The surface covered by the binder consisted of helices, adjoining loops and the tail of the chain, with aromatic, aliphatic and charged side chains lying close together. It belonged to a kanamycin nucleotidyltransferase C-terminal domain-containing protein from Bacillaceae. Every structure and outcome here was computed, with nothing measured in a laboratory.

Target sequence: MISKATNIELEWSVKSDVLYTCKVLYDLTNFYEELRETVKEAEELIDLNSLFKDAITDMYEHVYKLFLLSETVTIIAQEARLVAYWAVMSVGLKNKHTFLSSRTMYKECFELDSLSEAFEQRIRGLLSLKTDVQNLKKNVGELWVATLNWAGISKKDLSFL

Starting binder: MSEEERRRIRRMKLRKARSLLEAAEKNSDPAEVGEVLKKVIEILEVDDDKEESEKELEKEYEEVNELAHKNFDKLLDKFFN

A model of the two together, with the target as the first chain:
Amino acid sequence: MISKATNIELEWSVKSDVLYTCKVLYDLTNFYEELRETVKEAEELIDLNSLFKDAITDMYEHVYKLFLLSETVTIIAQEARLVAYWAVMSVGLKNKHTFLSSRTMYKECFELDSLSEAFEQRIRGLLSLKTDVQNLKKNVGELWVATLNWAGISKKDLSFL
Amino acid sequence: MSEEERRRIRRMKLRKARSLLEAAEKNSDPAEVGEVLKKVIEILEVDDDKEESEKELEKEYEEVNELAHKNFDKLLDKFFN
Repeated sequence: MISKATNIELEWSVKSDVLYTCKVLYDLTNFYEELRETVKEAEELIDLNSLFKDAITDMYEHVYKLFLLSETVTIIAQEARLVAYWAVMSVGLKNKHTFLSSRTMYKECFELDSLSEAFEQRIRGLLSLKTDVQNLKKNVGELWVATLNWAGISKKDLSFL
Repeated sequence: MSEEERRRIRRMKLRKARSLLEAAEKNSDPAEVGEVLKKVIEILEVDDDKEESEKELEKEYEEVNELAHKNFDKLLDKFFN
């Protein structure tokens, strides 16, 4: 039983059918405990490198949308939060760490062993309530360059839409 | 419209995008490079819904994608410096 789900499920979705199955149980019970167990089993069965590349690709989508297609401060801020989300998902995958919840993932990620250069400072800059477009773009661009260097992924594996 | 006509239109779009990106590689003005990248995205946006025809054009798509990456990197470099 696979279905579209709540905002929390959308934040956790990484295009995995296993994760969508876990989301169906979400509204009723100890969703986060069941998600952790299911993700651990899926990590044993799924190529984490492929999921990592997918997360970097999703991050890239929001980076270029922010720089090329975002015309208002509100849209730029929305794209910056999506950049932060996928950057955090990518470090979770690289460190084989299953986040406890979407509420705590932005604290959990800073404790991980493998992070891009200045990761915490840059993520905090993207999540700031400040509306300065120039600072948001600077933080996004710096985070992206650092992420690309840290990830070691060939640009051939990244797609423009 | 036939699948062969649809494929021909995609090929023309990819060639147009490639020409724009090749010209943008020589352009040092990040605003002009950004406008080219926006136009390339618009040209190729209509291809999001195809699955079956892309394999025949995959090499040309990969070349266009690589040129787009180069131009986006140039735009980012100018933004930081």

The starting design, a three-helix minibinder of 81 residues, had no reliable predicted pose. It served as the first reference, the best design so far, on which each mutant was built and against which it was judged. All substitutions were in the binder.

## Mutant 1

Grafting P30->A, V64->L and L75->V onto the reference improved its predicted grip. A pose emerged in which helix 3 laid V75 against target F67 and L68, while L64 grazed target L161. A30, in a loop, made no lasting contact. No single substitution could be credited, and all three were carried forward.

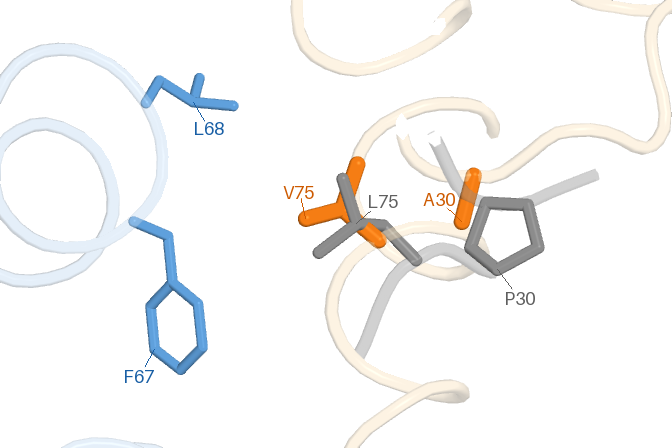
L75->V and P30->A are shown with target F67 and L68, with old side chains gray, new ones orange and target residues blue. Here and below, any dashes link polar atoms that lie close in one sampled model; the discussion ignores those that don't recur across predictions.

## Mutant 2

The mutant with E42->A and Y61->L was expected to bind far less tightly than the reference. Neither E42 in helix 2 nor Y61 in helix 3 had touched the target steadily, so contacts did not explain why the pose became uncertain. The pair was discarded.

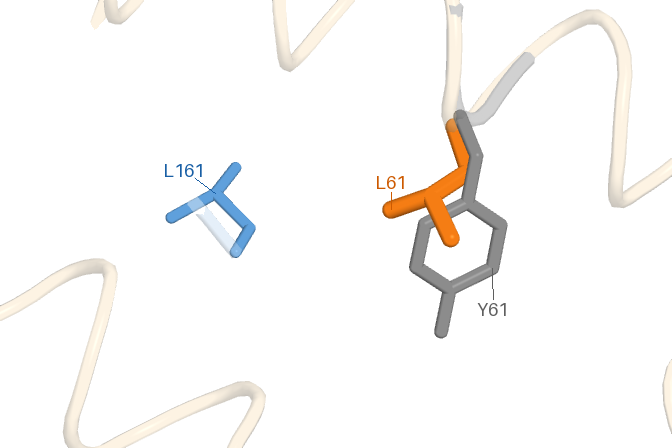
Y61->L is shown with target L161, the mutant laid onto the earlier pose.

## Mutant 3

V40->I seemed to help binding in the prediction. Both side chains packed from helix 2 against target L161, but the pose shifted, perhaps to accommodate the extra methyl group. In helix 1, K13 reached target L161, and R8 and R15 formed salt bridges with target D54 and D58, respectively. Helix 2 gave up contacts with target L68, E71 and F160. This mutant became the reference.

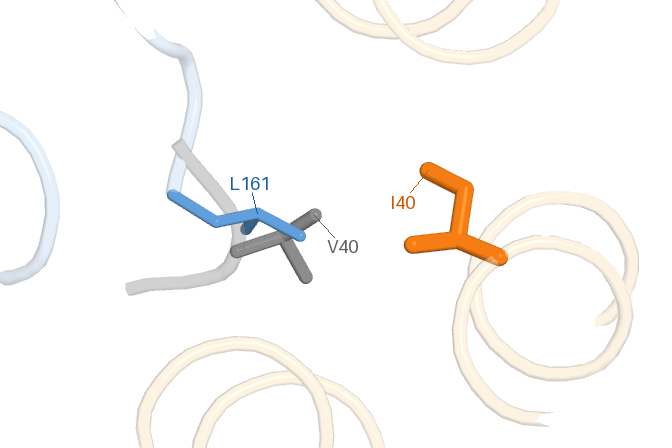
V40->I is shown with target L161, the old binder laid onto the new pose.

## Mutant 4

Introducing L20->E and F79->Q greatly loosened the predicted grip, leaving no reliable pose. L20 in helix 1 had packed against target E61, Y64, K65, L69 and F160, and F79 in helix 3 against target F67, Q134, K137 and K138. Either polar replacement could have spoiled this packing, and neither was kept.

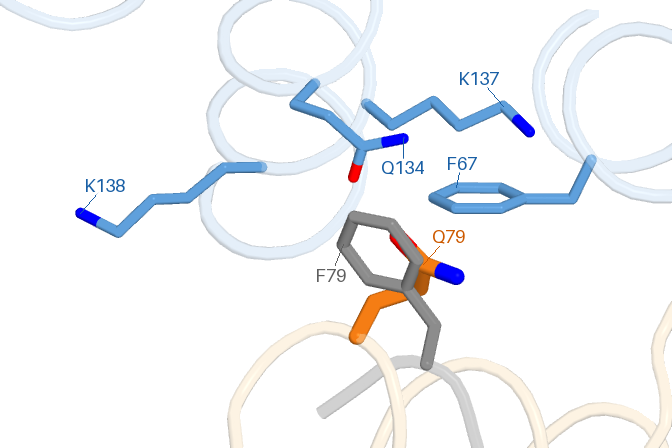
F79->Q is shown with target F67, Q134, K137 and K138.

## Mutant 5

With K16->A and F72->L, the binder was expected to hold much less tightly. K16 in helix 1 had hydrogen-bonded to target T57 and paired with target D58. F72 in helix 3 had nestled among target Y60, V63, Y64, F67, L68 and W144. Losing the charge, the ring or both probably undid the pose, and the reference stood.

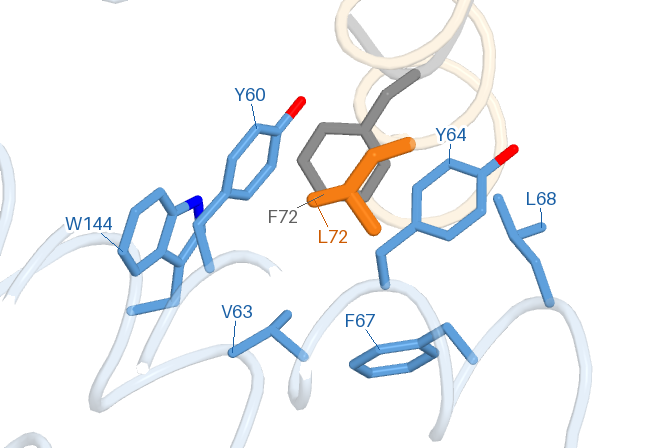
F72->L is shown with target Y60, V63, Y64, F67, L68 and W144.

## Mutant 6

R15->D, D73->R and F79->Y appeared to hurt modelled binding severely. R15 had formed salt bridges with target D58 and E61, and D73 in helix 3 with target K155, so each reversal risked bringing like charges together. Tyrosine also added a hydroxyl to the ring beside target F67. No dependable pose remained to separate these effects, and the mutant was dropped.

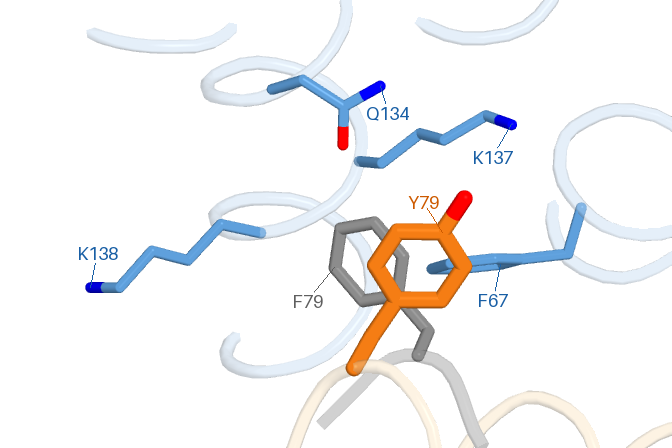
F79->Y is shown with target F67, Q134, K137 and K138.

## Mutant 7

Adding Y61->L and E66->K tightened the predicted grip. Leucine packed against target L161, as tyrosine had by this stage, while position 66 in helix 3 still made no steady contact. Binder K13 gained a hydrogen bond to the backbone of target L161, K16 a salt bridge with target E61, and A23 contact with target L68, although R8 and R15 lost their salt bridges.

Both substitutions were kept. The effect of Y61->L, also present in mutant 2, apparently depended on its partner substitution or its background.

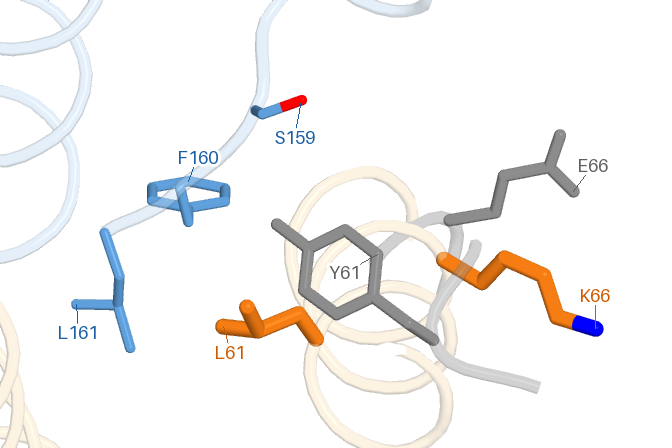
Y61->L and E66->K are shown with target S159, F160 and L161.

## Mutant 8

The combination of I40->F and L64->S was predicted to bind far more weakly. F40 still met target L161, but the small, polar serine lost the packing of L64 against target F160 and L161. Binder K13 also lost its backbone hydrogen bond. Extra bulk or lost nonpolar surface may have unsettled the target's tail, and the pair was set aside.

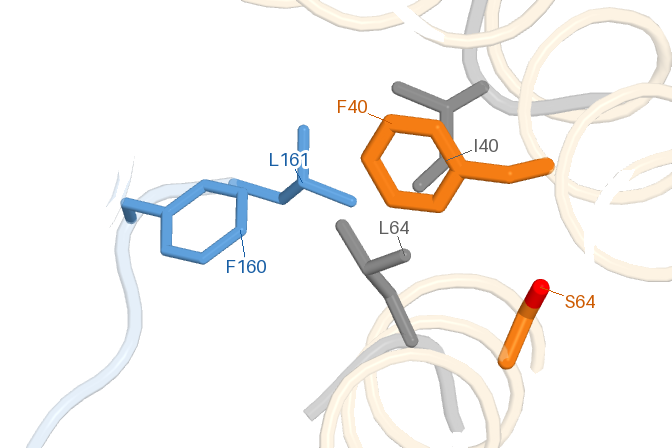
I40->F and L64->S are shown with target F160 and L161.

## Mutant 9

L76->Q looked very damaging to computed binding. Leucine had packed from helix 3 against target F67, whereas glutamine only brushed target G141, W144, V145 and K155. Binder H69 and F79 lost contact with target F160 and K138, respectively. A polar amide was probably a poor partner for the aromatic ring, and leucine stayed.

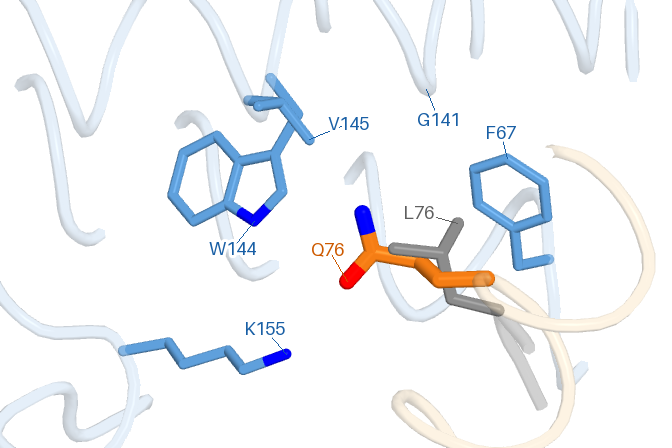
L76->Q is shown with target F67, G141, W144, V145 and K155.

## Mutant 10

Placing L76->K on the reference sharply loosened its predicted hold. Lysine made no steady contact, and although binder F80 now met target F67, helix 1 lost contacts with target Y64 and L161. Together with the glutamine result, this suggested a need for a nonpolar side chain, so L76 was retained.

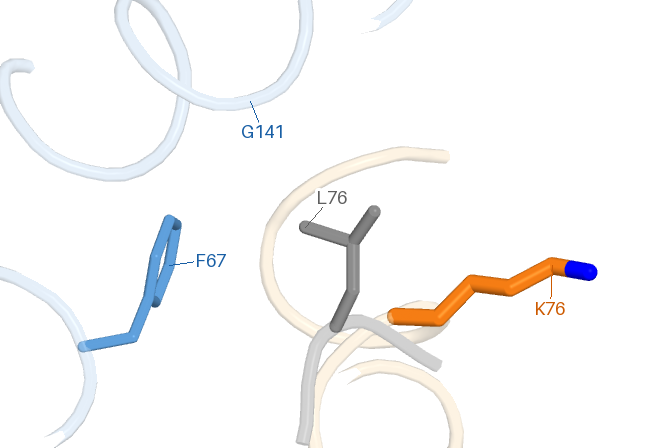
L76->K is shown with target F67 and G141.

## Mutant 11

The K13->F mutant was expected to bind much less tightly. Lysine had both packed against target L161 and hydrogen-bonded to its backbone. Phenylalanine, with no side-chain donor, found no stable partner, and binder A17, L20 and A23 lost contacts too. K13, which probably helped position helix 1, remained.

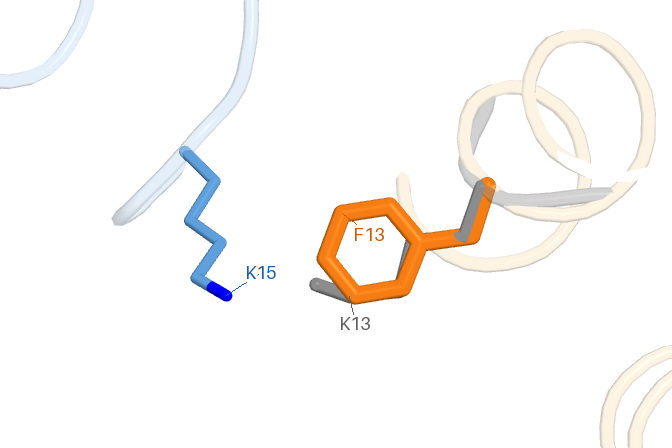
K13->F is shown with target K15, the old binder laid onto the new pose.

## Mutant 12

A17->K, S19->I and D73->T seemed highly harmful in the prediction, which gave no reliable pose. In helix 1, a long, charged chain replaced the alanine against target L161, and isoleucine removed the hydroxyl that had bonded to target K65. Threonine lacked the charge to pair with target K155. Any of these could have mattered, and none was kept.

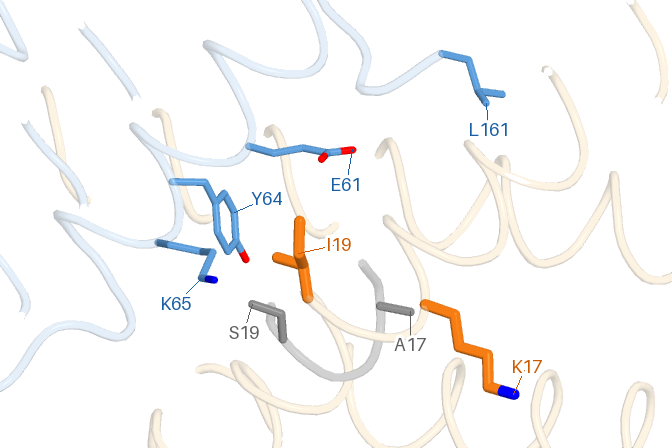
S19->I and A17->K are shown with target E61, Y64, K65 and L161.

## Mutant 13

Together, L61->N and F79->L greatly weakened the modelled grip and left the pose unresolved. Asparagine put a polar group where leucine had met target L161, while L79 lacked the flat ring that had lain against target F67, Q134, K137 and K138. Poorer packing at either site was plausible, and the reference stood.

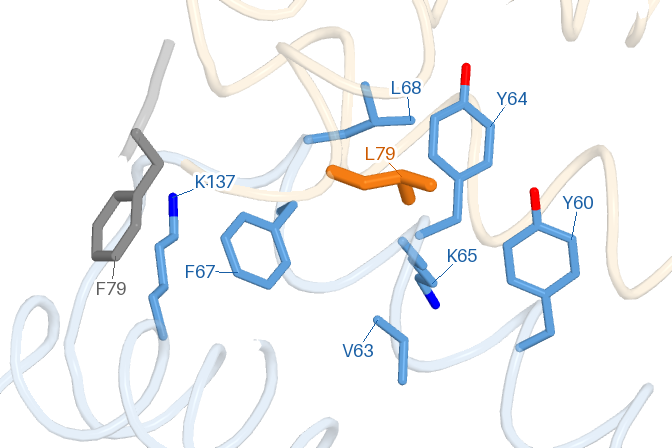
F79->L is shown with target residues including Y64, F67 and K137, the mutant laid onto the earlier pose.

## Mutant 14

The mutant carrying A24->E, L37->Y and D73->H was predicted to bind far less well. A24 in helix 1 and L37 in helix 2 had just grazed target L68 and L161, respectively, so larger, more polar replacements may have fitted badly. Histidine also removed the negative charge facing target K155. No trustworthy pose emerged, and the mutant was discarded.

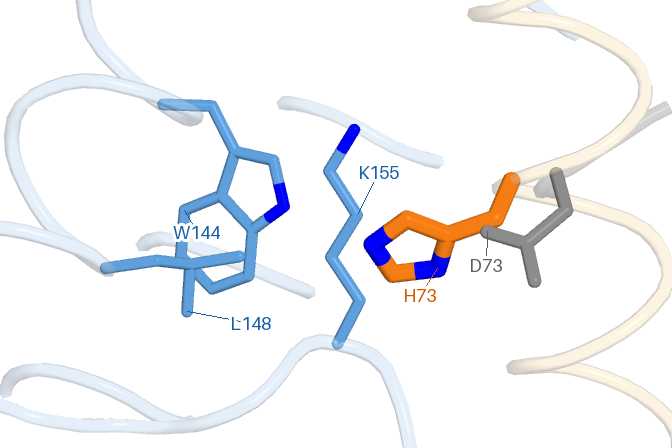
D73->H is shown with target W144, L148 and K155.

## Mutant 15

K16->R, A68->M and N71->Q appeared roughly neutral for predicted binding. Arginine kept the salt bridge to target D58 and exchanged target E61 for D54. In helix 3, M68 packed against target Y64 and F160 as alanine had, and Q71 preserved the hydrogen bond to target Y64. Gains, such as binder R8 pairing with target D54, perhaps offset losses, such as binder K26 leaving target E71. The reference was unchanged.

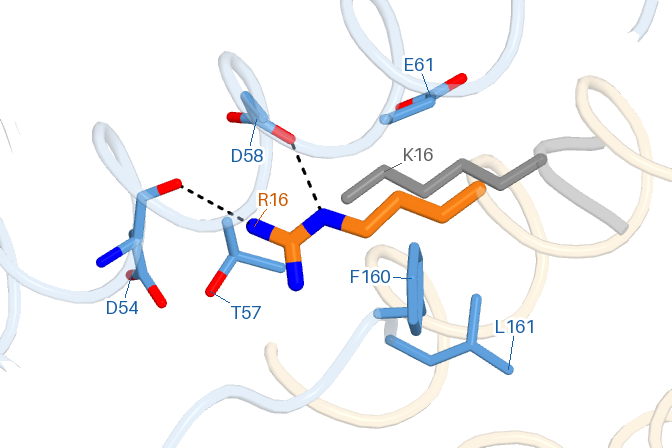
K16->R is shown with target residues including D54, T57, D58 and E61.

## Mutant 16

Introducing F80->W markedly loosened the predicted grip. Phenylalanine, at the end of helix 3, had rested on target K138 and G141, but tryptophan met target V145 instead. Helix 1 lost contacts with target E61 and L161. The larger ring may have displaced the binder, and F80 stayed.

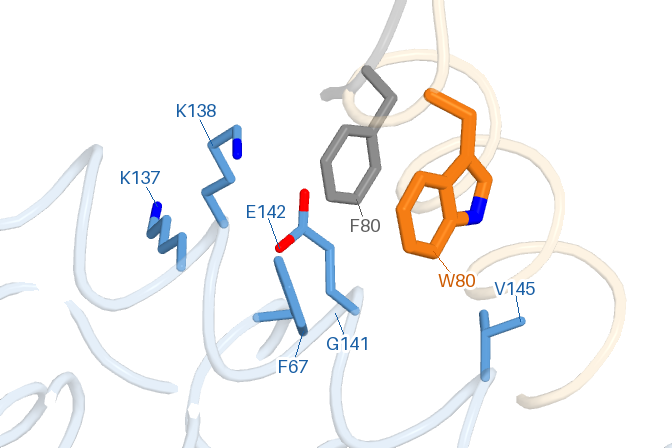
F80->W is shown with target residues including K138, G141 and V145.

## Mutant 17

The V75->L mutant was expected to bind more tightly than the reference. Valine had reached only target F67, whereas the longer leucine packed against target Y64, F67 and L68, probably filling this nonpolar patch better. The substitution was kept. It restored the starting residue, hinting that the gain in mutant 1 had come from the other substitutions.

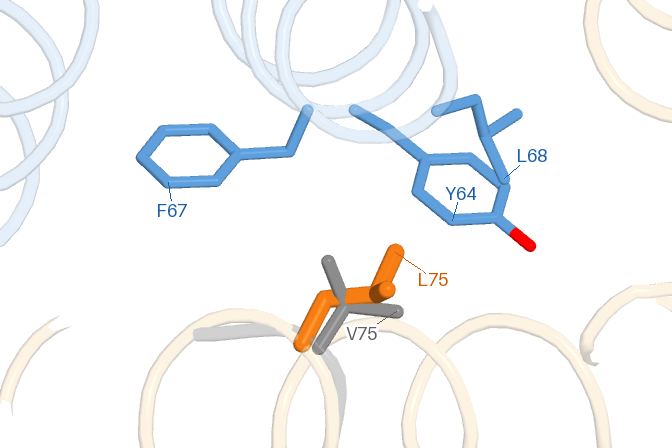
V75->L is shown with target Y64, F67 and L68.

## What the predictions favored

The best design overall was mutant 17, which differed from the start by P30->A, V40->I, Y61->L, V64->L and E66->K. It had a confidently modelled interface and far better predicted binding than the start.

Final binder: MSEEERRRIRRMKLRKARSLLEAAEKNSDAAEVGEVLKKIIEILEVDDDKEESEKELEKELEELNKLAHKNFDKLLDKFFN

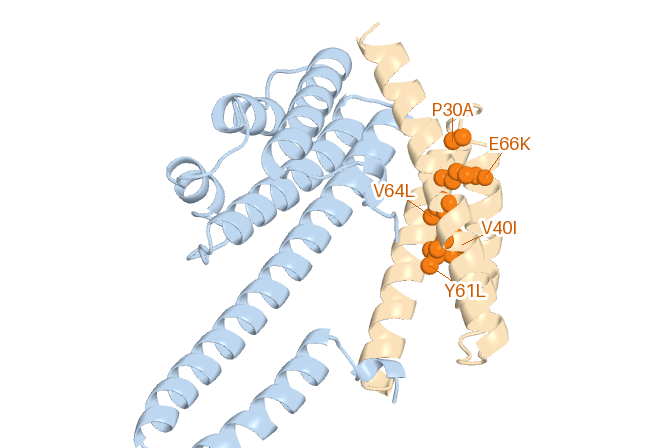
The final complex is shown with the target pale blue, the binder pale orange and side chains that differ from the start as orange spheres.

The predictions favored a nonpolar face on helix 3, with binder F72, L75, L76 and F79 gathered around target F67, and F80 over target G141. Binder L20 added packing against target Y64 and L68. Single substitutions supported leucine at 75 and 76, phenylalanine at 80 and isoleucine at 40. They also supported lysine at 13, although neither K13 nor I40 was among the final model's contacts. The evidence for L20, F72 and F79 came only from combined substitutions.

Around this core, the models favored complementary polar groups: a positive side chain at binder position 16 for target D58 and E61, K26 for target E71, D73 for target K155, and S19 to hydrogen-bond with target K65. Binder N65 and H69 bonded to the backbone of the target's tail.

The predictions argued against polar or charged residues at binder position 76, a bulkier ring at 80 and phenylalanine at 13. More tentatively, they discouraged reversing paired charges or placing polar side chains at 20, 61, 64 and 79.